# Side-chain replacements in a minibinder against a Negativicutes terminase

The site on this terminase from Negativicutes poses a problem of mixed chemistry. A long loop and the neighboring helices present aromatic and aliphatic side chains among charged ones, so a binder has to cover nonpolar surface while accommodating nearby charges. The starting design was a 63-residue minibinder with three helices.

Target sequence: MANELTKEEKAQEVYAKQQEYVETLIADGTLPKIRMITRKQRKALDKANLNYLKLPITDKRNPFAVQEDCYDWILDTVYKEHDFSNLPNNVCLVFARMTFASTYQDELAEKN

Starting binder sequence: MKKLSPISKKLLELAIRFIKRVFNFIKGKLSGDASPEEIYEAVYDALIEHGNYDIVEVLEELR

Binding was never measured; all structures and outcomes here are computed predictions. Each variant was made from the running best and compared with it, beginning with the starting design.

## 1. Positions 44 and 52

This variant changed tyrosine 44 to arginine and asparagine 52 to aspartate. In the binder's second helix, Tyr44 had rested against target Lys7 and Glu8 and hydrogen-bonded to the Glu8 backbone. Asn52, in the following loop, had hydrogen-bonded to target Gln67 and Arg97.

With these replacements, the target was predicted to be held about equally tightly, and the starting design remained the running best. Asp52 kept the Gln67 bond and formed a salt bridge with Arg97, but Arg44 only grazed Glu8, and binder Glu41 lost its salt bridge to target Lys7. Gains and losses may have canceled.

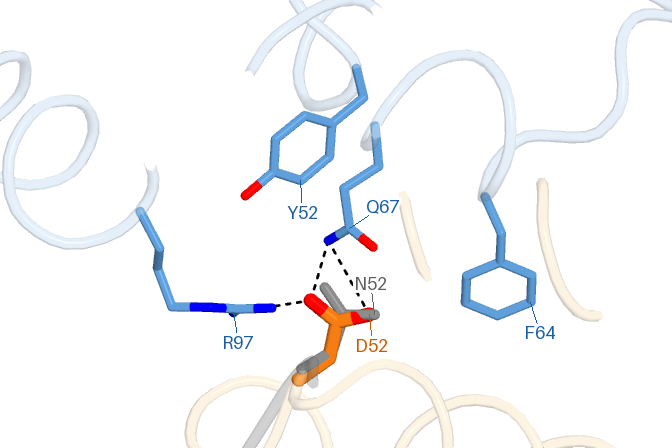
Asparagine 52 to aspartate, with the old side chain gray, the new one orange, and target Tyr52, Phe64, Gln67 and Arg97 blue. Only one of the repeated predictions is pictured each time, with dashes for its possible hydrogen bonds; the text counts only contacts that most of the models share.

## 2. Positions 18 and 25

Two replacements fell in the first helix: phenylalanine 18 to tyrosine and phenylalanine 25 to valine. Phe18 had nestled among target Tyr52, Leu53, Pro63 and Phe64, and Phe25 had covered target Asn62 and Pro63.

Predicted binding was greatly reduced, and neither replacement was kept. The variant could not be placed reliably on the target. A hydroxyl may have been hard to bury at position 18, or valine too short to cover the loop; the two effects could not be separated.

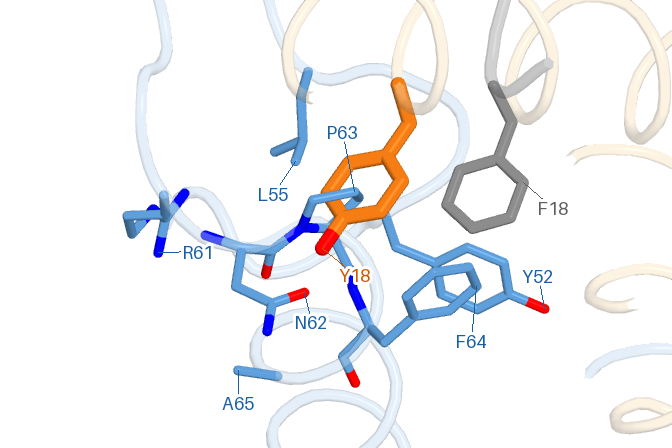
Phenylalanine 18 to tyrosine, with the variant overlaid on the earlier pose, near target Tyr52, Pro63 and Phe64.

## 3. Positions 44 and 54

Tyrosine 44 to arginine was next paired with aspartate 54 to glutamine. Tyr44 had touched target Lys7 and Glu8, while Asp54, in the third helix, had formed a salt bridge with target Arg97.

The pair had essentially no effect on predicted binding and was set aside. Neither new side chain made a lasting contact, suggesting that both the tyrosine's packing and this salt bridge were dispensable.

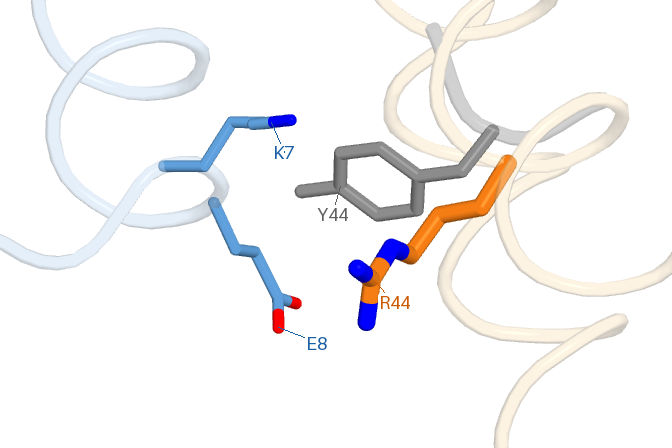
Tyrosine 44 to arginine beside target Lys7 and Glu8.

## 4. Positions 1 and 53

The replacements were methionine 1 to serine and tyrosine 53 to phenylalanine. Met1 had made no persistent contact, whereas Tyr53, in the third helix, had leaned on target Ala11 and Tyr15.

In the prediction, this variant looked like a better binder than the running best, and both replacements were carried forward. Ser1 stayed clear of the target, while Phe53 kept the old contacts and added target Gln12. Along the first helix, binder Lys20 reached target Ile57, and binder Arg21 shifted toward target Tyr52 and Pro63. Removing a hydroxyl may have let the ring settle better against the target helix, although neither replacement was tested alone.

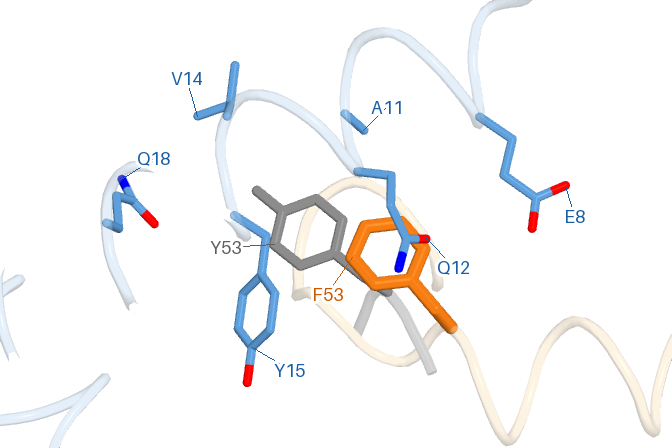
Tyrosine 53 to phenylalanine near target Ala11, Gln12 and Tyr15.

## 5. Positions 18 and 60

This variant changed phenylalanine 18 to leucine and glutamate 60 to tyrosine. Phe18 had contacted target Tyr52, Leu53 and Pro63. Glu60, in the third helix, had sat near the similarly charged target Glu8.

With both in place, the modelled binder plausibly bound worse, so they were dropped. Tyr60 hydrogen-bonded to Glu8, but binder Tyr44 lost its own bond to that residue. Leu18 no longer reached Pro63, and this loss of packing may have outweighed the relief of charge repulsion.

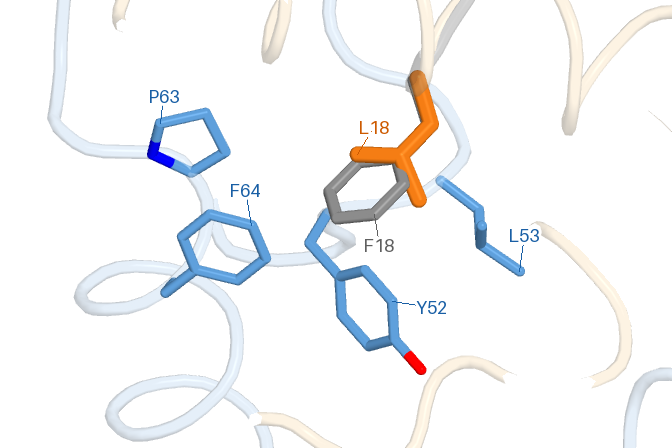
Phenylalanine 18 to leucine among target Tyr52, Leu53, Pro63 and Phe64.

## 6. Positions 2 and 25

Lysine 2 to leucine accompanied phenylalanine 25 to tyrosine. Lys2 had no regular partner on the target, and Phe25 had lain over target Asn62 and Pro63.

The variant was classed as neutral for predicted affinity and was not adopted. Leu2 remained unengaged. Tyr25 preserved the packing and added a hydrogen bond to Asn62, while binder Lys20 lost touch with target Ile57. Position 25 apparently had room for a hydroxyl on its ring.

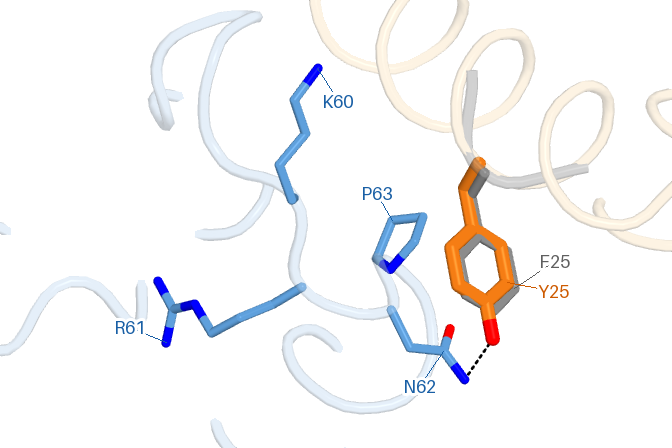
Phenylalanine 25 to tyrosine beside target Asn62 and Pro63.

## 7. Positions 44 and 56

The replacements were tyrosine 44 to lysine and valine 56 to arginine. In the running best, Tyr44 hydrogen-bonded to target Glu8, which Val56 brushed from the third helix.

Were these adopted, the target would be expected to be held far more weakly, and they were discarded. The binder shifted on the target, and neither new residue found a stable partner. Since arginine had been tolerated at position 44, suspicion fell on the long, charged Arg56, though Lys44 could not be cleared.

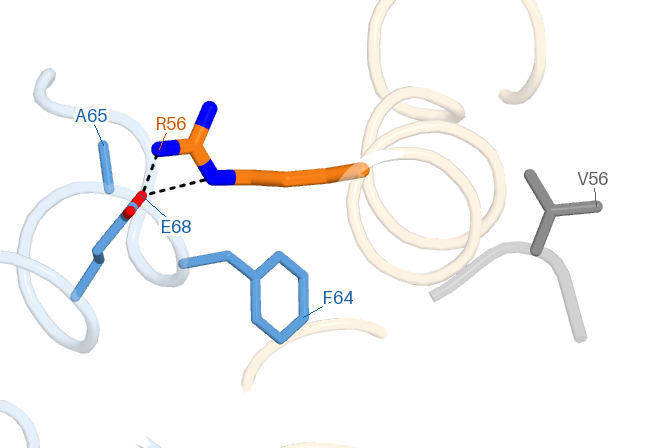
Valine 56 to arginine, with the old binder overlaid on the new pose and target Phe64, Ala65 and Glu68 drawn.

## 8. Positions 14 and 51

This variant changed leucine 14 to aspartate and glycine 51 to aspartate. Leu14, in the first helix, had packed against target Leu53. Gly51, in the loop before the third helix, had made only glancing contact with target Arg97.

Predicted binding was enhanced, and this became the running best. Asp14 still touched Leu53, and added a salt bridge to target Lys54 and a hydrogen bond to target Tyr104. Asp51 rested against target Tyr15, while its backbone hydrogen-bonded to Arg97. A carboxylate probably suited position 14 because it could engage polar groups that leucine could not, but the credit belonged to the pair.

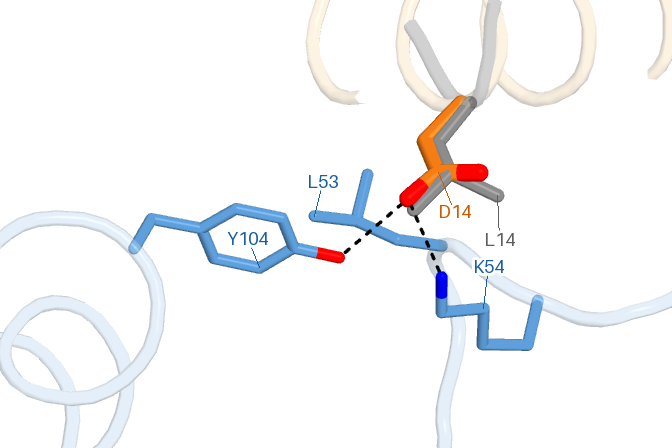
Leucine 14 to aspartate among target Leu53, Lys54 and Tyr104.

## 9. Positions 9 and 10

Early in the first helix, lysine 9 to proline was combined with lysine 10 to glutamate. Lys9 had stayed off the target, and Lys10 had sat close to the positive charge of target Lys54.

There was little effect on predicted binding, and the running best stood. Pro9 made no lasting contact, while Glu10 turned the repulsion into a salt bridge. That bridge may have added little with binder Asp14 already engaging Lys54, or the proline may have offset it by straining the helix.

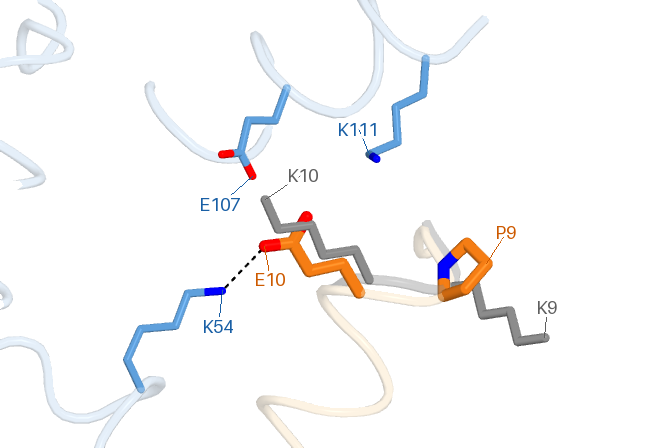
Lysine 9 to proline and lysine 10 to glutamate, with target Lys54, Glu107 and Lys111.

## 10. Positions 10 and 52

The replacements were lysine 10 to leucine and asparagine 52 to serine. Lys10 had neighbored target Lys54, and Asn52 had hydrogen-bonded to target Gln67.

As modelled, the variant looked like a worse binder than the running best and was abandoned. Leu10 gained packing against target Tyr104 and Leu108, but Ser52 only skimmed target Phe64, Gln67 and Arg97. Serine was probably too short to keep the Gln67 bond, which aspartate had preserved in the first variant.

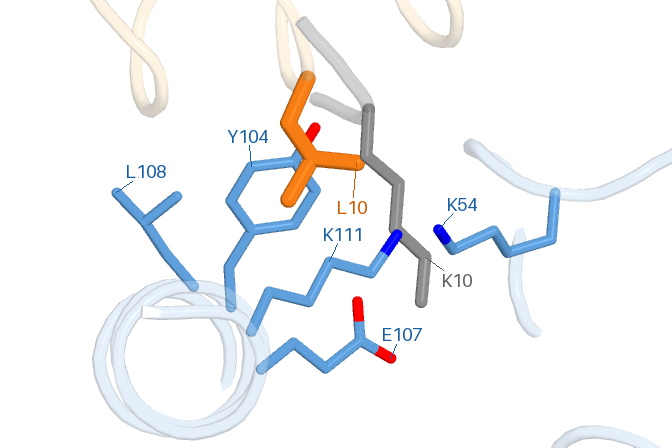
Lysine 10 to leucine near target Lys54, Tyr104 and Leu108.

## 11. Positions 11 and 20

This variant changed leucine 11 to valine and lysine 20 to tyrosine, both in the first helix. Leu11 had contacted target Tyr104 and Leu108, and Lys20 had lain against target Ile57.

With both in place, the modelled binder plausibly bound about the same, and neither was retained. Val11 and Tyr20 kept the same partners, suggesting that these spots accepted nonpolar contact from differently shaped side chains.

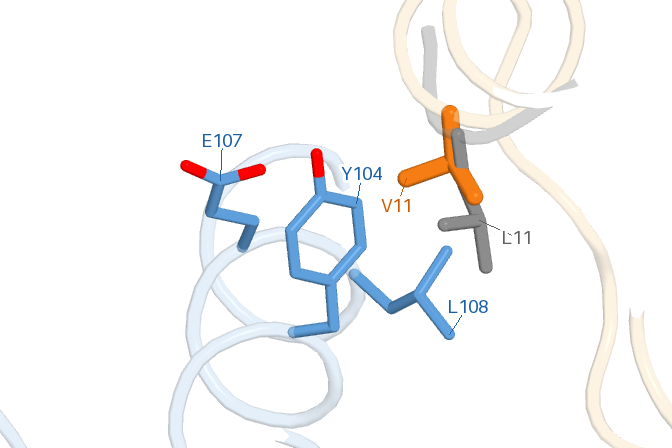
Leucine 11 to valine beside target Tyr104, Glu107 and Leu108.

## 12. Positions 18 and 20

Phenylalanine 18 to methionine was paired with lysine 20 to phenylalanine. Phe18 had touched target Tyr52, Leu53 and Pro63, and Lys20 had touched target Ile57.

The predicted affinity fell in the neutral class, leaving the running best unchanged. Phe20 stayed on Ile57, and Met18 gave up Leu53 but kept Tyr52 and Pro63. Flexible methionine thus reached the proline that leucine had missed, which may explain their different outcomes. Binder Tyr44 again lost its bond to target Glu8, here without evident cost.

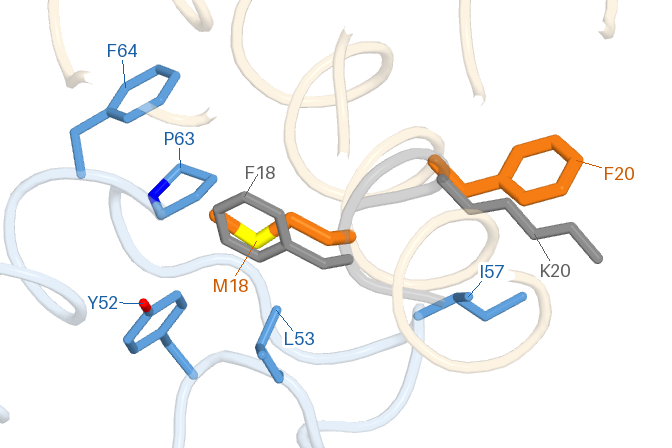
Phenylalanine 18 to methionine and lysine 20 to phenylalanine, with target Tyr52, Leu53, Ile57 and Pro63.

## 13. Positions 11 and 51

The replacements were leucine 11 to isoleucine and aspartate 51 to tyrosine. Leu11 had rested on target Tyr104 and Leu108. Asp51 had contacted target Tyr15 and, through its backbone, target Arg97.

Were this pair adopted, the target would be expected to be held about as tightly, so it was passed over. Ile11 lost Leu108. Tyr51 kept the aspartate's contacts, packed against Arg97 and hydrogen-bonded to target Gln18. A negative charge therefore seemed unnecessary at position 51.

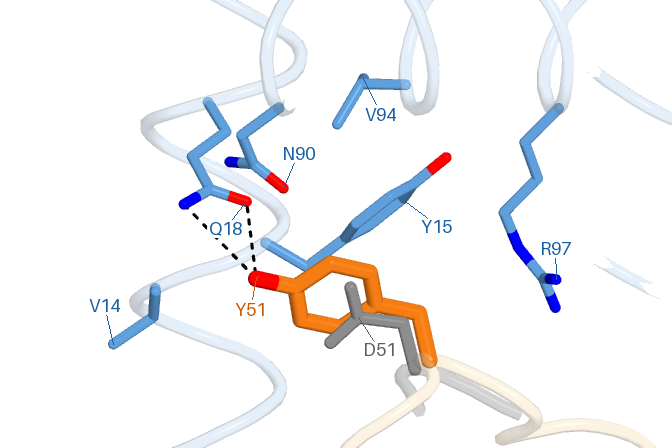
Aspartate 51 to tyrosine near target Tyr15, Gln18 and Arg97.

## 14. Positions 25 and 50

This variant changed phenylalanine 25 to arginine and histidine 50 to isoleucine. Phe25 had covered target Asn62 and Pro63. His50, ending the second helix, had packed against target Phe64 and made a backbone hydrogen bond to target Arg97.

Predicted binding was sharply reduced, and the variant was rejected. No dependable arrangement of the complex emerged. As in the second variant, position 25 had lost its ring, which suggested a need for an aromatic residue there, though the accompanying replacement could have been responsible each time.

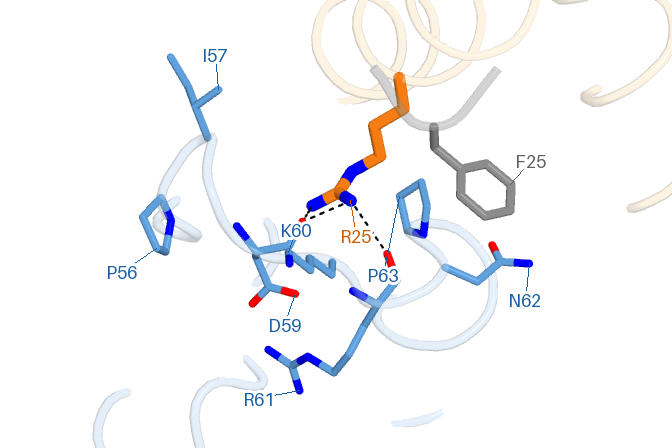
Phenylalanine 25 to arginine beside target Asp59, Lys60, Arg61, Asn62 and Pro63.

## 15. Positions 5 and 7

Serine 5 to tyrosine accompanied isoleucine 7 to leucine. Ser5, just before the first helix, had no consistent target contact, and Ile7 had only brushed target Leu108 and Lys111.

These had no appreciable effect on predicted binding and were not kept. Tyr5 grazed Leu108 while Leu7 lost contact, so this end of the binder seemed peripheral to the interface.

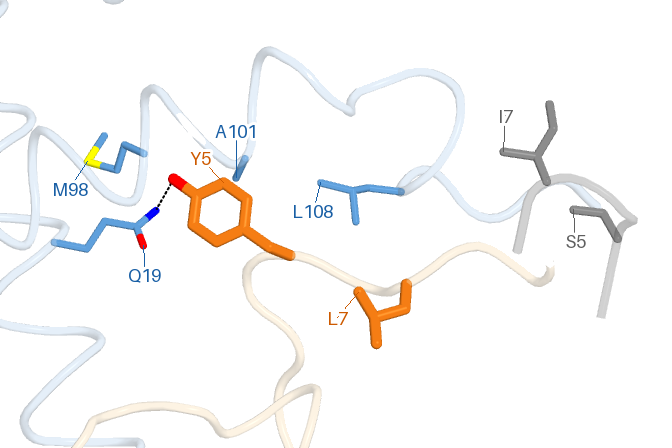
Serine 5 to tyrosine and isoleucine 7 to leucine, with the old binder overlaid on the new pose and target Gln19, Met98, Ala101 and Leu108 drawn.

## 16. Positions 7 and 47

The replacements were isoleucine 7 to proline and leucine 47 to valine. Ile7 had lightly touched target Leu108 and Lys111, and Leu47, in the second helix, had pressed against target Phe64.

The computed variant looked like a worse binder than the running best and was dropped. Pro7 made no sustained contact, Val47 scarcely reached Phe64, and binder Asp14 lost its hydrogen bond to target Tyr104. The shorter valine probably loosened the packing, and proline may have disturbed the start of the first helix.

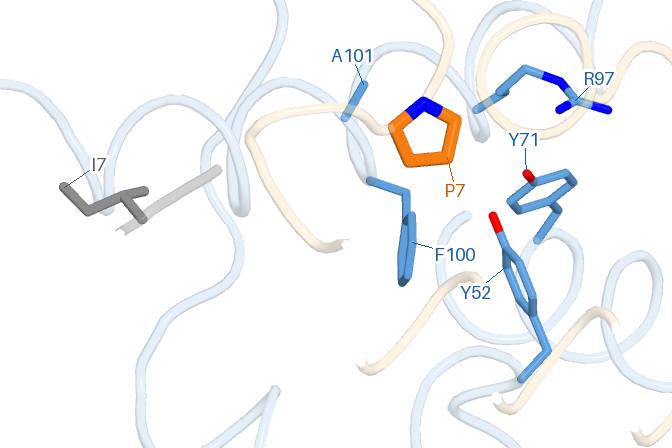
Isoleucine 7 to proline, with the old binder overlaid on the new pose and target Tyr52, Tyr71, Arg97, Phe100 and Ala101 drawn.

## The best design and what the target wants

The best design came from variant 8 and carried methionine 1 to serine, leucine 14 to aspartate, glycine 51 to aspartate and tyrosine 53 to phenylalanine. It was predicted to bind far better than the starting design, with a confidently modelled interface.

Final binder sequence: SKKLSPISKKLLEDAIRFIKRVFNFIKGKLSGDASPEEIYEAVYDALIEHDNFDIVEVLEELR

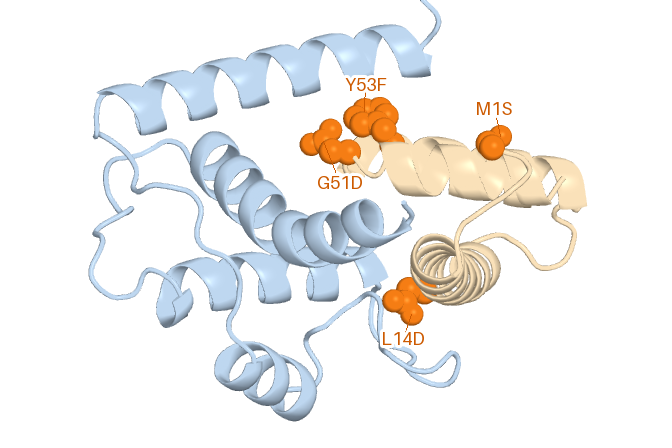
The whole final complex, with the target pale blue, the binder pale orange and the side chains that differ from the start as orange spheres.

Because replacements came in pairs, preferences at single positions remained inferences. The predictions favored nonpolar cover over the target's Tyr52, Leu53, Pro63 and Phe64. This came from binder Phe18 (or methionine), Val22, an aromatic ring at position 25, Ala46, Leu47 and His50. Binder Phe53 covered a separate patch around target Ala11 and Tyr15.

Around that core, the predictions favored well-matched polar groups: binder Asp14 between target Lys54 and Tyr104, asparagine or aspartate at binder position 52 for target Gln67, and a backbone bond from position 51 to target Arg97. Binder Arg17 and Arg21 held the backbone of the target's long loop. Binder positions 11, 20 and 51 tolerated several side chains, and extra salt bridges from positions 10 and 52 brought no net predicted gain.

The predictions disfavored variants that removed the ring at binder position 25, put tyrosine or leucine at 18, shortened 47 or 52, or placed arginine at 56. Their partner replacements, notably proline at 7, lysine at 44 and isoleucine at 50, also remained suspect.